Mutations in a nanobody against an iron-molybdenum cofactor biosynthesis protein

The target, a bacterial dinitrogenase iron-molybdenum cofactor biosynthesis domain-containing protein: MKIAVTSQNRRNITEHAGKCRKFWIYDIEQNRISGRTLLELPIEQSFHQSPPQQAHPLDTVQVLIAGSMGPGLQQRLAAKGIIALVTAETDPDQAVAAYLQGTLSPRGVACTHDHGHDDAHPHAHDH

The starting nanobody: QVQLVESGGGLVQPGGSLRLSCVASGFISDILLSNWFRQAPGKEREFVAGVQKFNGNLYYADSVKGRFTVSRDDAKNTVYLQMNSLKPEDTGVYYCKRWLSLSPDSLWGQGTQVTVSS

In silico complex, binder last:
Amino acid sequence: MKIAVTSQNRRNITEHAGKCRKFWIYDIEQNRISGRTLLELPIEQSFHQSPPQQAHPLDTVQVLIAGSMGPGLQQRLAAKGIIALVTAETDPDQAVAAYLQGTLSPRGVACTHDHGHDDAHPHAHDH
Amino acid sequence: QVQLVESGGGLVQPGGSLRLSCVASGFISDILLSNWFRQAPGKEREFVAGVQKFNGNLYYADSVKGRFTVSRDDAKNTVYLQMNSLKPEDTGVYYCKRWLSLSPDSLWGQGTQVTVSS
């Protein structure tokens, strides 16, 4: 079983899954994390840039976790049998562990945090 | 072992209604995504509608929006497809597919025939 987490800055779960090009791919064996690998997409293979009907590198995952995701992408993933989860959790390891324990909550009301997005990521132009 | 059984198909005139059911039986783990697909003769299987348990979101193919409604009854481990204003192009075998929260495996039903004809 594979779980993808959007992580444009490689540290946190990032927002805007459709524009994200960097994902932590978690390998799950017997309900436990057995490893993780960074997947980096070419710009033409971001969900925003890629046609919904074509094969996608993330078609092999069972779950996609993101900080935010548009309704069109959520439907695209659901139609392919990928469980789309939007969470306020910012730590990829904690989000995956919570999913496996059945304790991961849906994203609540949008937060107005003191935490700026300055450290989270610039918009990815380093593709 | 979990099994899926679709029911509620049949022959109906254009403009009619049918309600499909997909019941999961056997050992039940948490089911997070449930989709309806259909296949007309000589065509590929296509997505119709789906529901995600995590956030309650409902998804519809453009061809069925406003006519079909997907719903679930977790107490009965059942997902429904209410089909209204049926058209001849809705004819096909309707399949239920459901995904478990902690398994790479998914389950298909055997399908139920829907025929819309005058």

The site centers on the target's helical Q74, Q75, A78 and A79, the loop at G81 and the strand from I83 to V86. Target M1, N31, Q62, Y99, L100 and L104 to P106 also line it. All structures and binding outcomes here come from computational prediction, not experiment.

Residues are numbered sequentially along each chain, not by an antibody scheme, and belong to the nanobody unless marked as the target's. Each mutant is built on and compared with the reference, the best design so far.

1. L32F enlarges a CDR1 leucine that rests against target I83 and Y99. The mutant scores far below the reference and cannot be placed reliably on the target. A rigid aromatic ring may be too bulky for this hydrophobic spot.

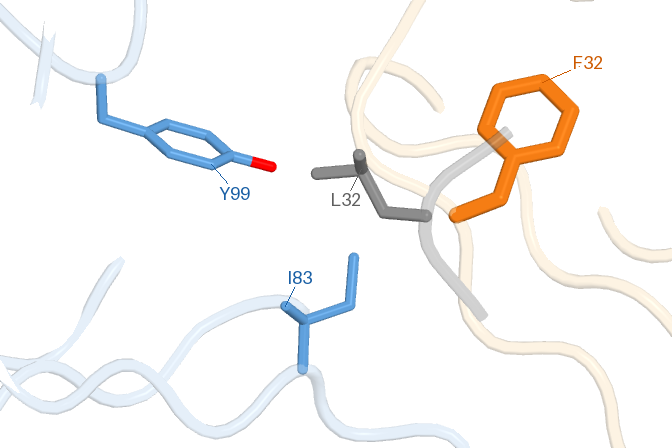
L32F beside target I83 and Y99, with the old side chain gray, the new one orange and target residues blue. The close-ups each come from a single predicted structure, whose polar contacts are dashed; a bond that most other predictions lack is treated as absent in the text.

2. L32F+Q52V+L102N combines that phenylalanine with changes to CDR2's Q52, which hydrogen-bonds to the backbone of target A84, and CDR3's L102, which touches target N31 and L100. Predicted affinity decreases sharply, and the binding mode is uncertain. Valine cannot supply the side-chain hydrogen bond, but L32F alone could account for the result.

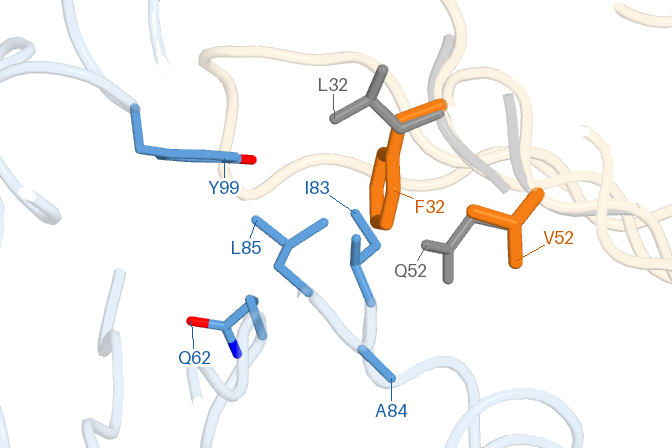
L32F and Q52V laid onto the reference pose, near target I83, A84 and Y99.

3. Y59L replaces a CDR2 tyrosine lying along target Q74, Q75 and A78. The change is predicted to destabilize the complex greatly, leaving no dependable pose. Leucine probably cannot cover this helix face as a broad ring does.

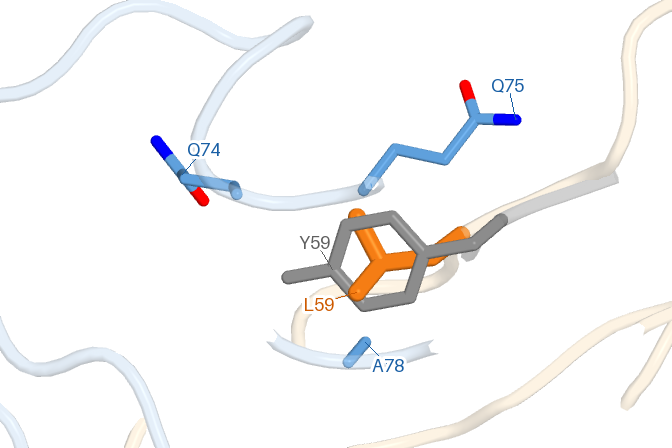
Y59L with target Q74, Q75 and A78.

4. L33Y+S101P+P104R alters CDR1 and CDR3. L33 meets target A78, G81 and I83, the backbone of S101 hydrogen-bonds to target Y99, and P104 touches target M1 and Q62. This mutant scores well below the reference, with no clear placement. Tyrosine could crowd the site, and proline lacks a backbone NH and restricts the loop, though the effects cannot be separated.

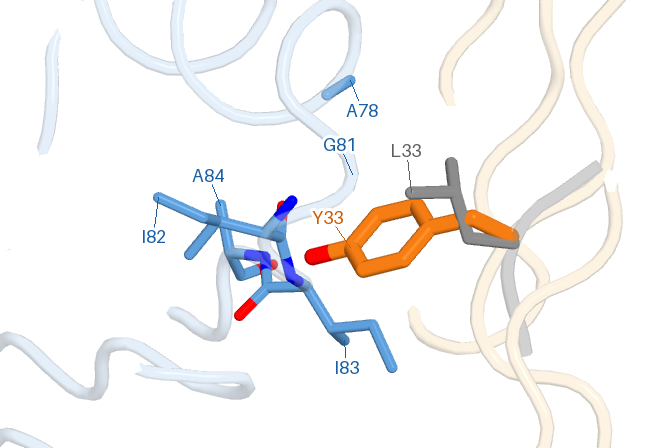
L33Y laid onto the reference pose, near target A78, G81 and I83.

5. W99F+P104Q changes CDR3's W99, which lies against target G81 and hydrogen-bonds to its backbone, along with the proline beside target M1 and Q62. Predicted affinity decreases. F99 still touches target G81 but has no hydrogen-bond donor in its ring, and Q104 finds no lasting partner. L32 and S101 also lose target Y99, and L102 loses target L100, suggesting that one or both mutations loosen this edge of the interface.

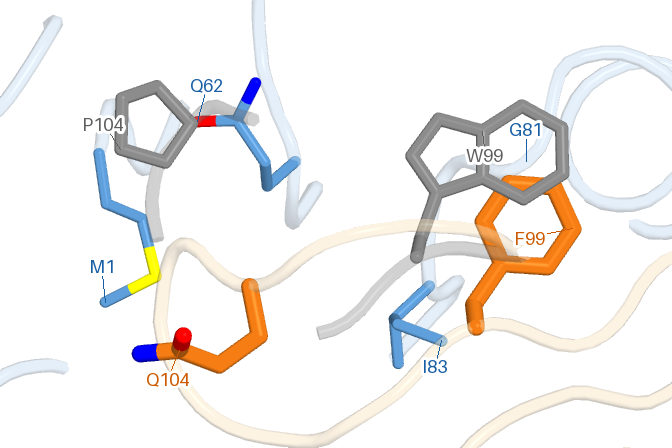
W99F+P104Q with target M1, Q62, G81 and I83.

6. L102R puts a charge in place of the leucine next to target N31 and L100. The mutant scores below the reference. Arginine makes no persistent contact, the nanobody shifts, and S101 loses its backbone bond to target Y99. The leucine's hydrophobic contact probably helps hold CDR3 in place.

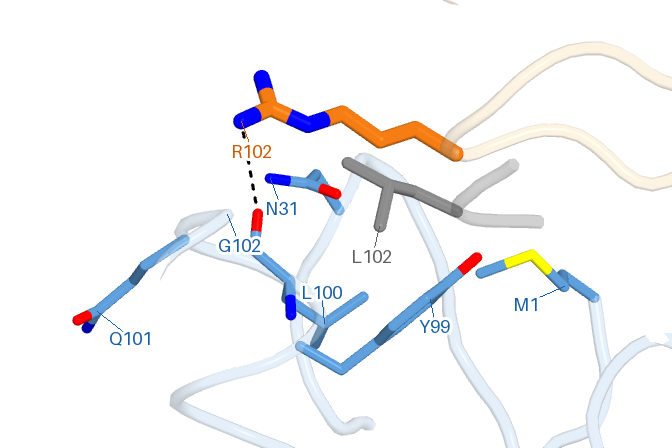
L102R near target N31, Y99 and L100.

7. N57Y+S101I replaces a CDR2 asparagine that hydrogen-bonds to target Q74 and the serine whose backbone bonds to target Y99. Together they are predicted to destabilize the complex severely, and no trustworthy pose emerges. Both put a larger side chain at a hydrogen-bonding position, so either could be responsible.

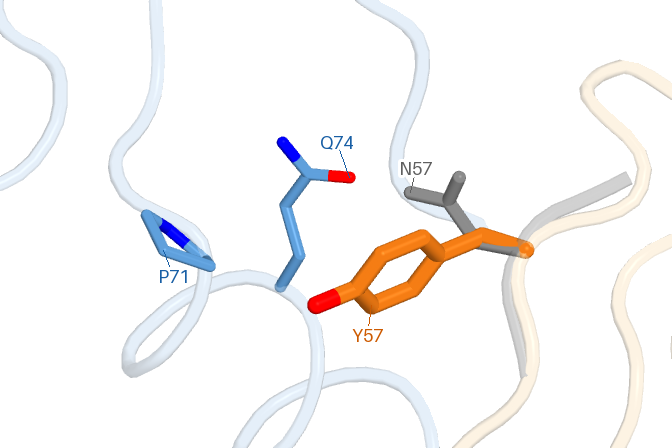
N57Y laid onto the reference pose, near target P71 and Q74.

8. D30N removes the charge from a CDR1 aspartate that has no regular contact with the target. Predicted affinity increases, and this mutant becomes the reference. N30 also stays clear of the target, so contacts do not explain the gain. An effect on loop shape or overall charge is possible.

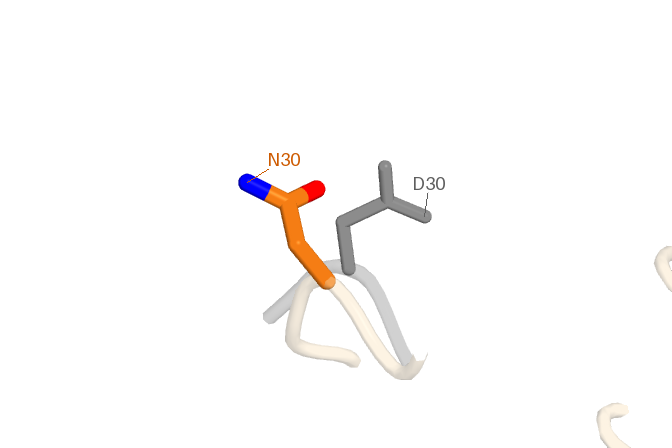
D30N, with no target residue close enough to be drawn.

9. L100I swaps a CDR3 leucine that only grazes target I83 for its isomer. The mutant scores far below the reference. I100 has no sustained contact, L32 and S101 lose target Y99, and F54 loses target S105. Isoleucine branches closer to the backbone, which may disturb a loop shape on which other contacts depend.

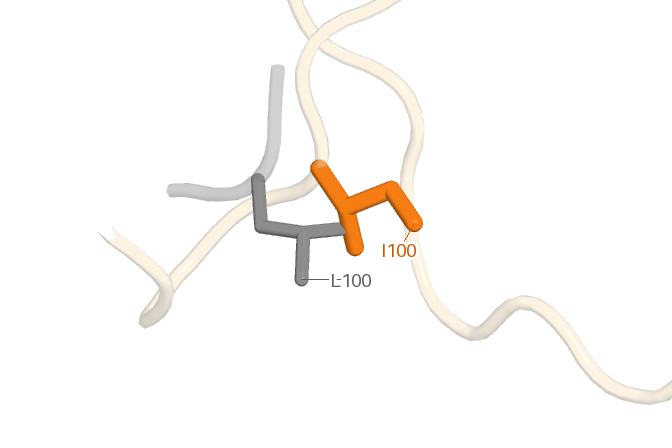
L100I, with no target residue near enough to show.

10. L32I+L33N+L100F changes the leucines around target I83. L32 also meets target Y99, L33 reaches target A78 and G81, and L100 is only peripheral. A large decrease in predicted affinity follows, and the nanobody's position is unresolved. Reshaping this hydrophobic cluster and making part of it polar may disrupt it, but no single mutation can be blamed.

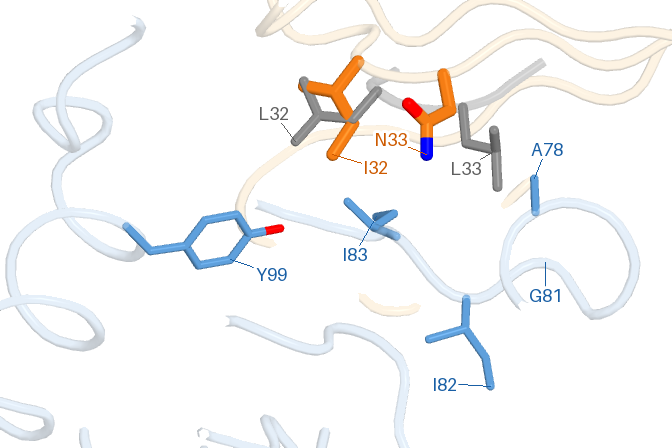
L33N and L32I with target A78, G81, I83 and Y99.

11. W99R+S101A replaces the tryptophan bonded to the backbone of target G81 and trims the serine beside target Y99. The pair is predicted to stabilize the complex and joins D30N in the reference. R99 keeps the bond to target G81 and extends along target Q62 and I83, while A101 preserves the backbone bond to target Y99. P104 trades target Q62 for M1, and L33 loses target I83. Arginine, like tryptophan and unlike phenylalanine, can donate a side-chain hydrogen bond, and the bond at 101 needs no hydroxyl. Which mutation drives the gain is unknown.

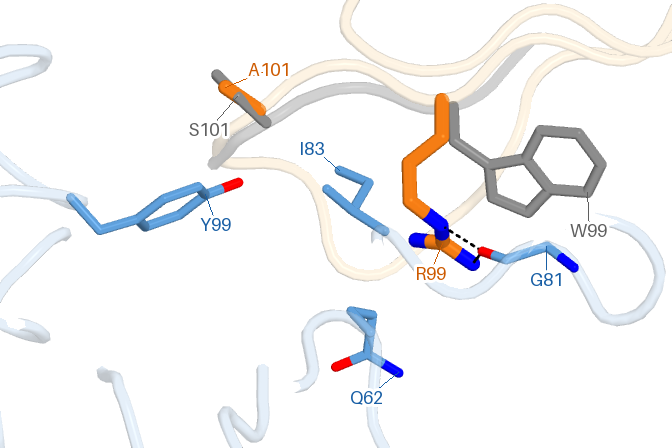
W99R+S101A with target Q62, G81, I83 and Y99.

12. A101M+L102E lengthens the alanine whose backbone bonds to target Y99 and puts an acid in place of the leucine touching target L100. Predicted affinity decreases steeply, with no convincing pose. A charge at 102 may again suit its hydrophobic neighbor poorly, and methionine may crowd position 101.

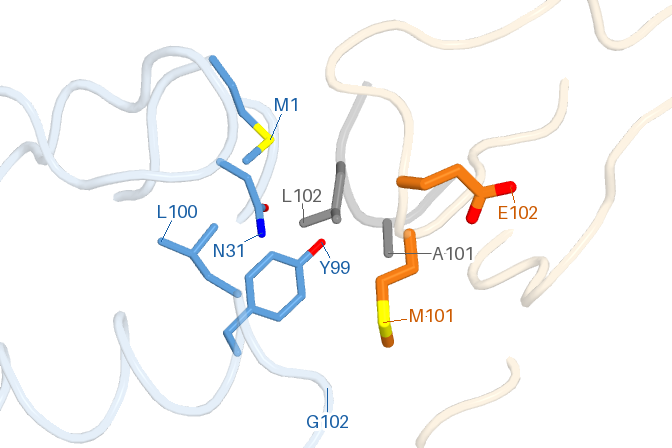
A101M+L102E near target N31, Y99 and L100.

13. L58T changes a CDR2 leucine with no consistent target contact. The mutant scores about level with the reference and is not carried forward. T58 makes no lasting contact either, so this side chain probably matters little to the interface.

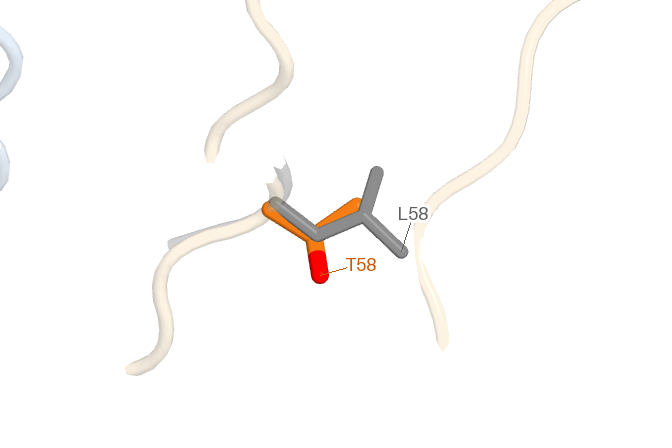
L58T, with no target residue within drawing range.

14. F54W+Y59Q changes two CDR2 aromatics: F54 sits among target L85, L104, S105 and P106, and Y59 covers target Q74, Q75 and A78. The combination scores below the reference. W54 gains target Y99 and loses target S105, while Q59 retains only target Q75. Lost helix coverage is a plausible cause, consistent with Y59L, though the tryptophan may contribute.

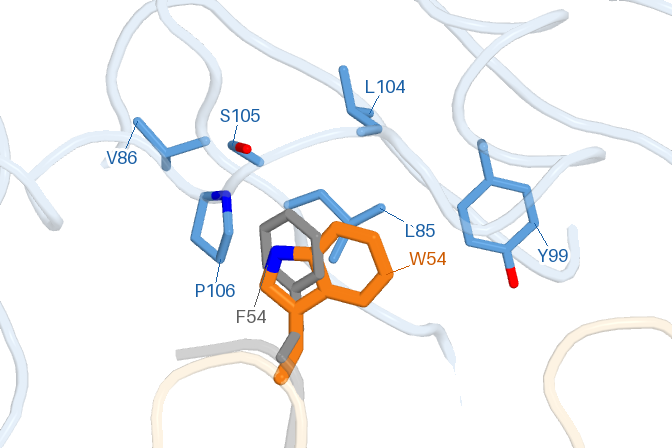
F54W with target L85, Y99, L104, S105 and P106.

15. L33Y+F54I+N57P alters the leucine against target A78 and G81, the phenylalanine between target L85 and P106, and the asparagine bonded to target Q74. The set is predicted to destabilize the complex strongly, and its pose is unreliable. Crowding at 33, a missing ring at 54 and a proline unable to donate a hydrogen bond at 57 are all possible causes.

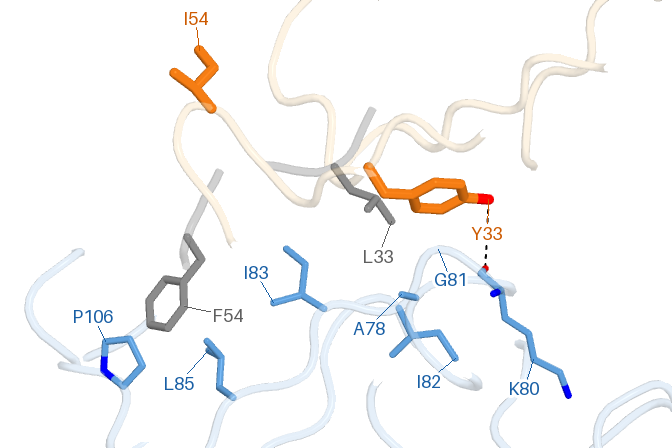
L33Y and F54I with target A78, G81, I83, L85 and P106.

16. L32M+Q52N+N55D changes the leucine against target I83 and Y99, the glutamine bonded to the backbone of target A84, and a CDR2 asparagine that brushes target Q74 and A84. The mutant scores above the reference and replaces it. M32 keeps target I83 but loses target Y99, N52 preserves the bond to target A84, and D55 lightly touches target Q74 and P106. Y59 gains a hydrogen bond to target Q74. Flexible methionine may fit where phenylalanine does not, and the shorter amide may settle CDR2, but the credit cannot be divided.

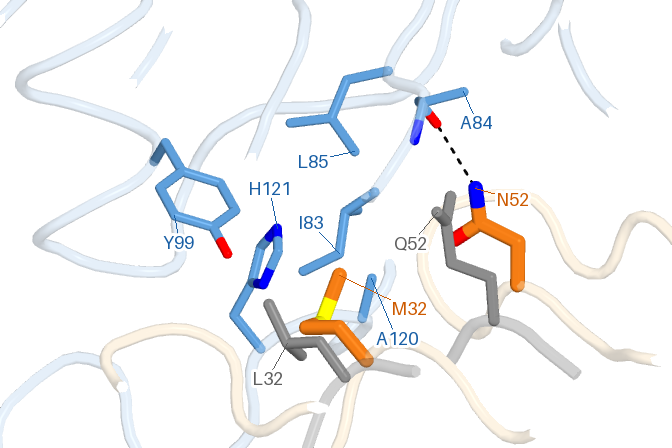
L32M and Q52N with target I83, A84, L85 and Y99.

The best design carries D30N+L32M+Q52N+N55D+W99R+S101A. It scores far above the starting nanobody and has a confidently predicted interface.

Its sequence: QVQLVESGGGLVQPGGSLRLSCVASGFISNIMLSNWFRQAPGKEREFVAGVNKFDGNLYYADSVKGRFTVSRDDAKNTVYLQMNSLKPEDTGVYYCKRRLALSPDSLWGQGTQVTVSS

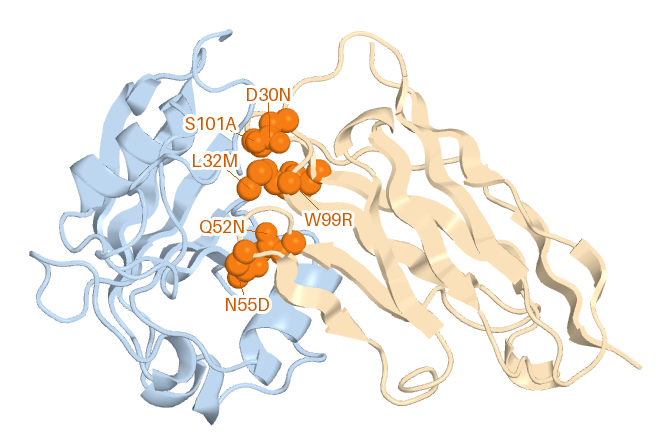
The final complex, with the target pale blue, the nanobody pale orange and side chains that differ from the start as orange spheres.

Against this target, the predictions favor hydrophobic contacts framed by hydrogen bonds, many to the target's backbone. Tyrosine at 59 covers the helix at target Q74 to A78, and phenylalanine at 54 sits by target L85 and L104 to P106. Non-aromatic hydrophobic residues at 32 and 33 meet target I83, A78 and G81, while leucine at 102 and proline at 104 meet target L100 and M1. Side chains able to donate hydrogen bonds suit 35, 52, 57 and 99, facing target A78, A84, Q74 and G81 respectively. A small residue at 101 accommodates the backbone bond to target Y99. Framework F47 and Y60, never varied, add contacts along the helix.

The predictions also favor asparagine over aspartate at 30 and leucine over isoleucine at 100, despite little direct contact. They most clearly disfavor phenylalanine at 32, leucine at 59, isoleucine at 100 and arginine at 102. Bulk at 33 or 101 and loss of the donor at 52, 57 or 99 also look unfavorable, though that evidence comes only from combined mutations.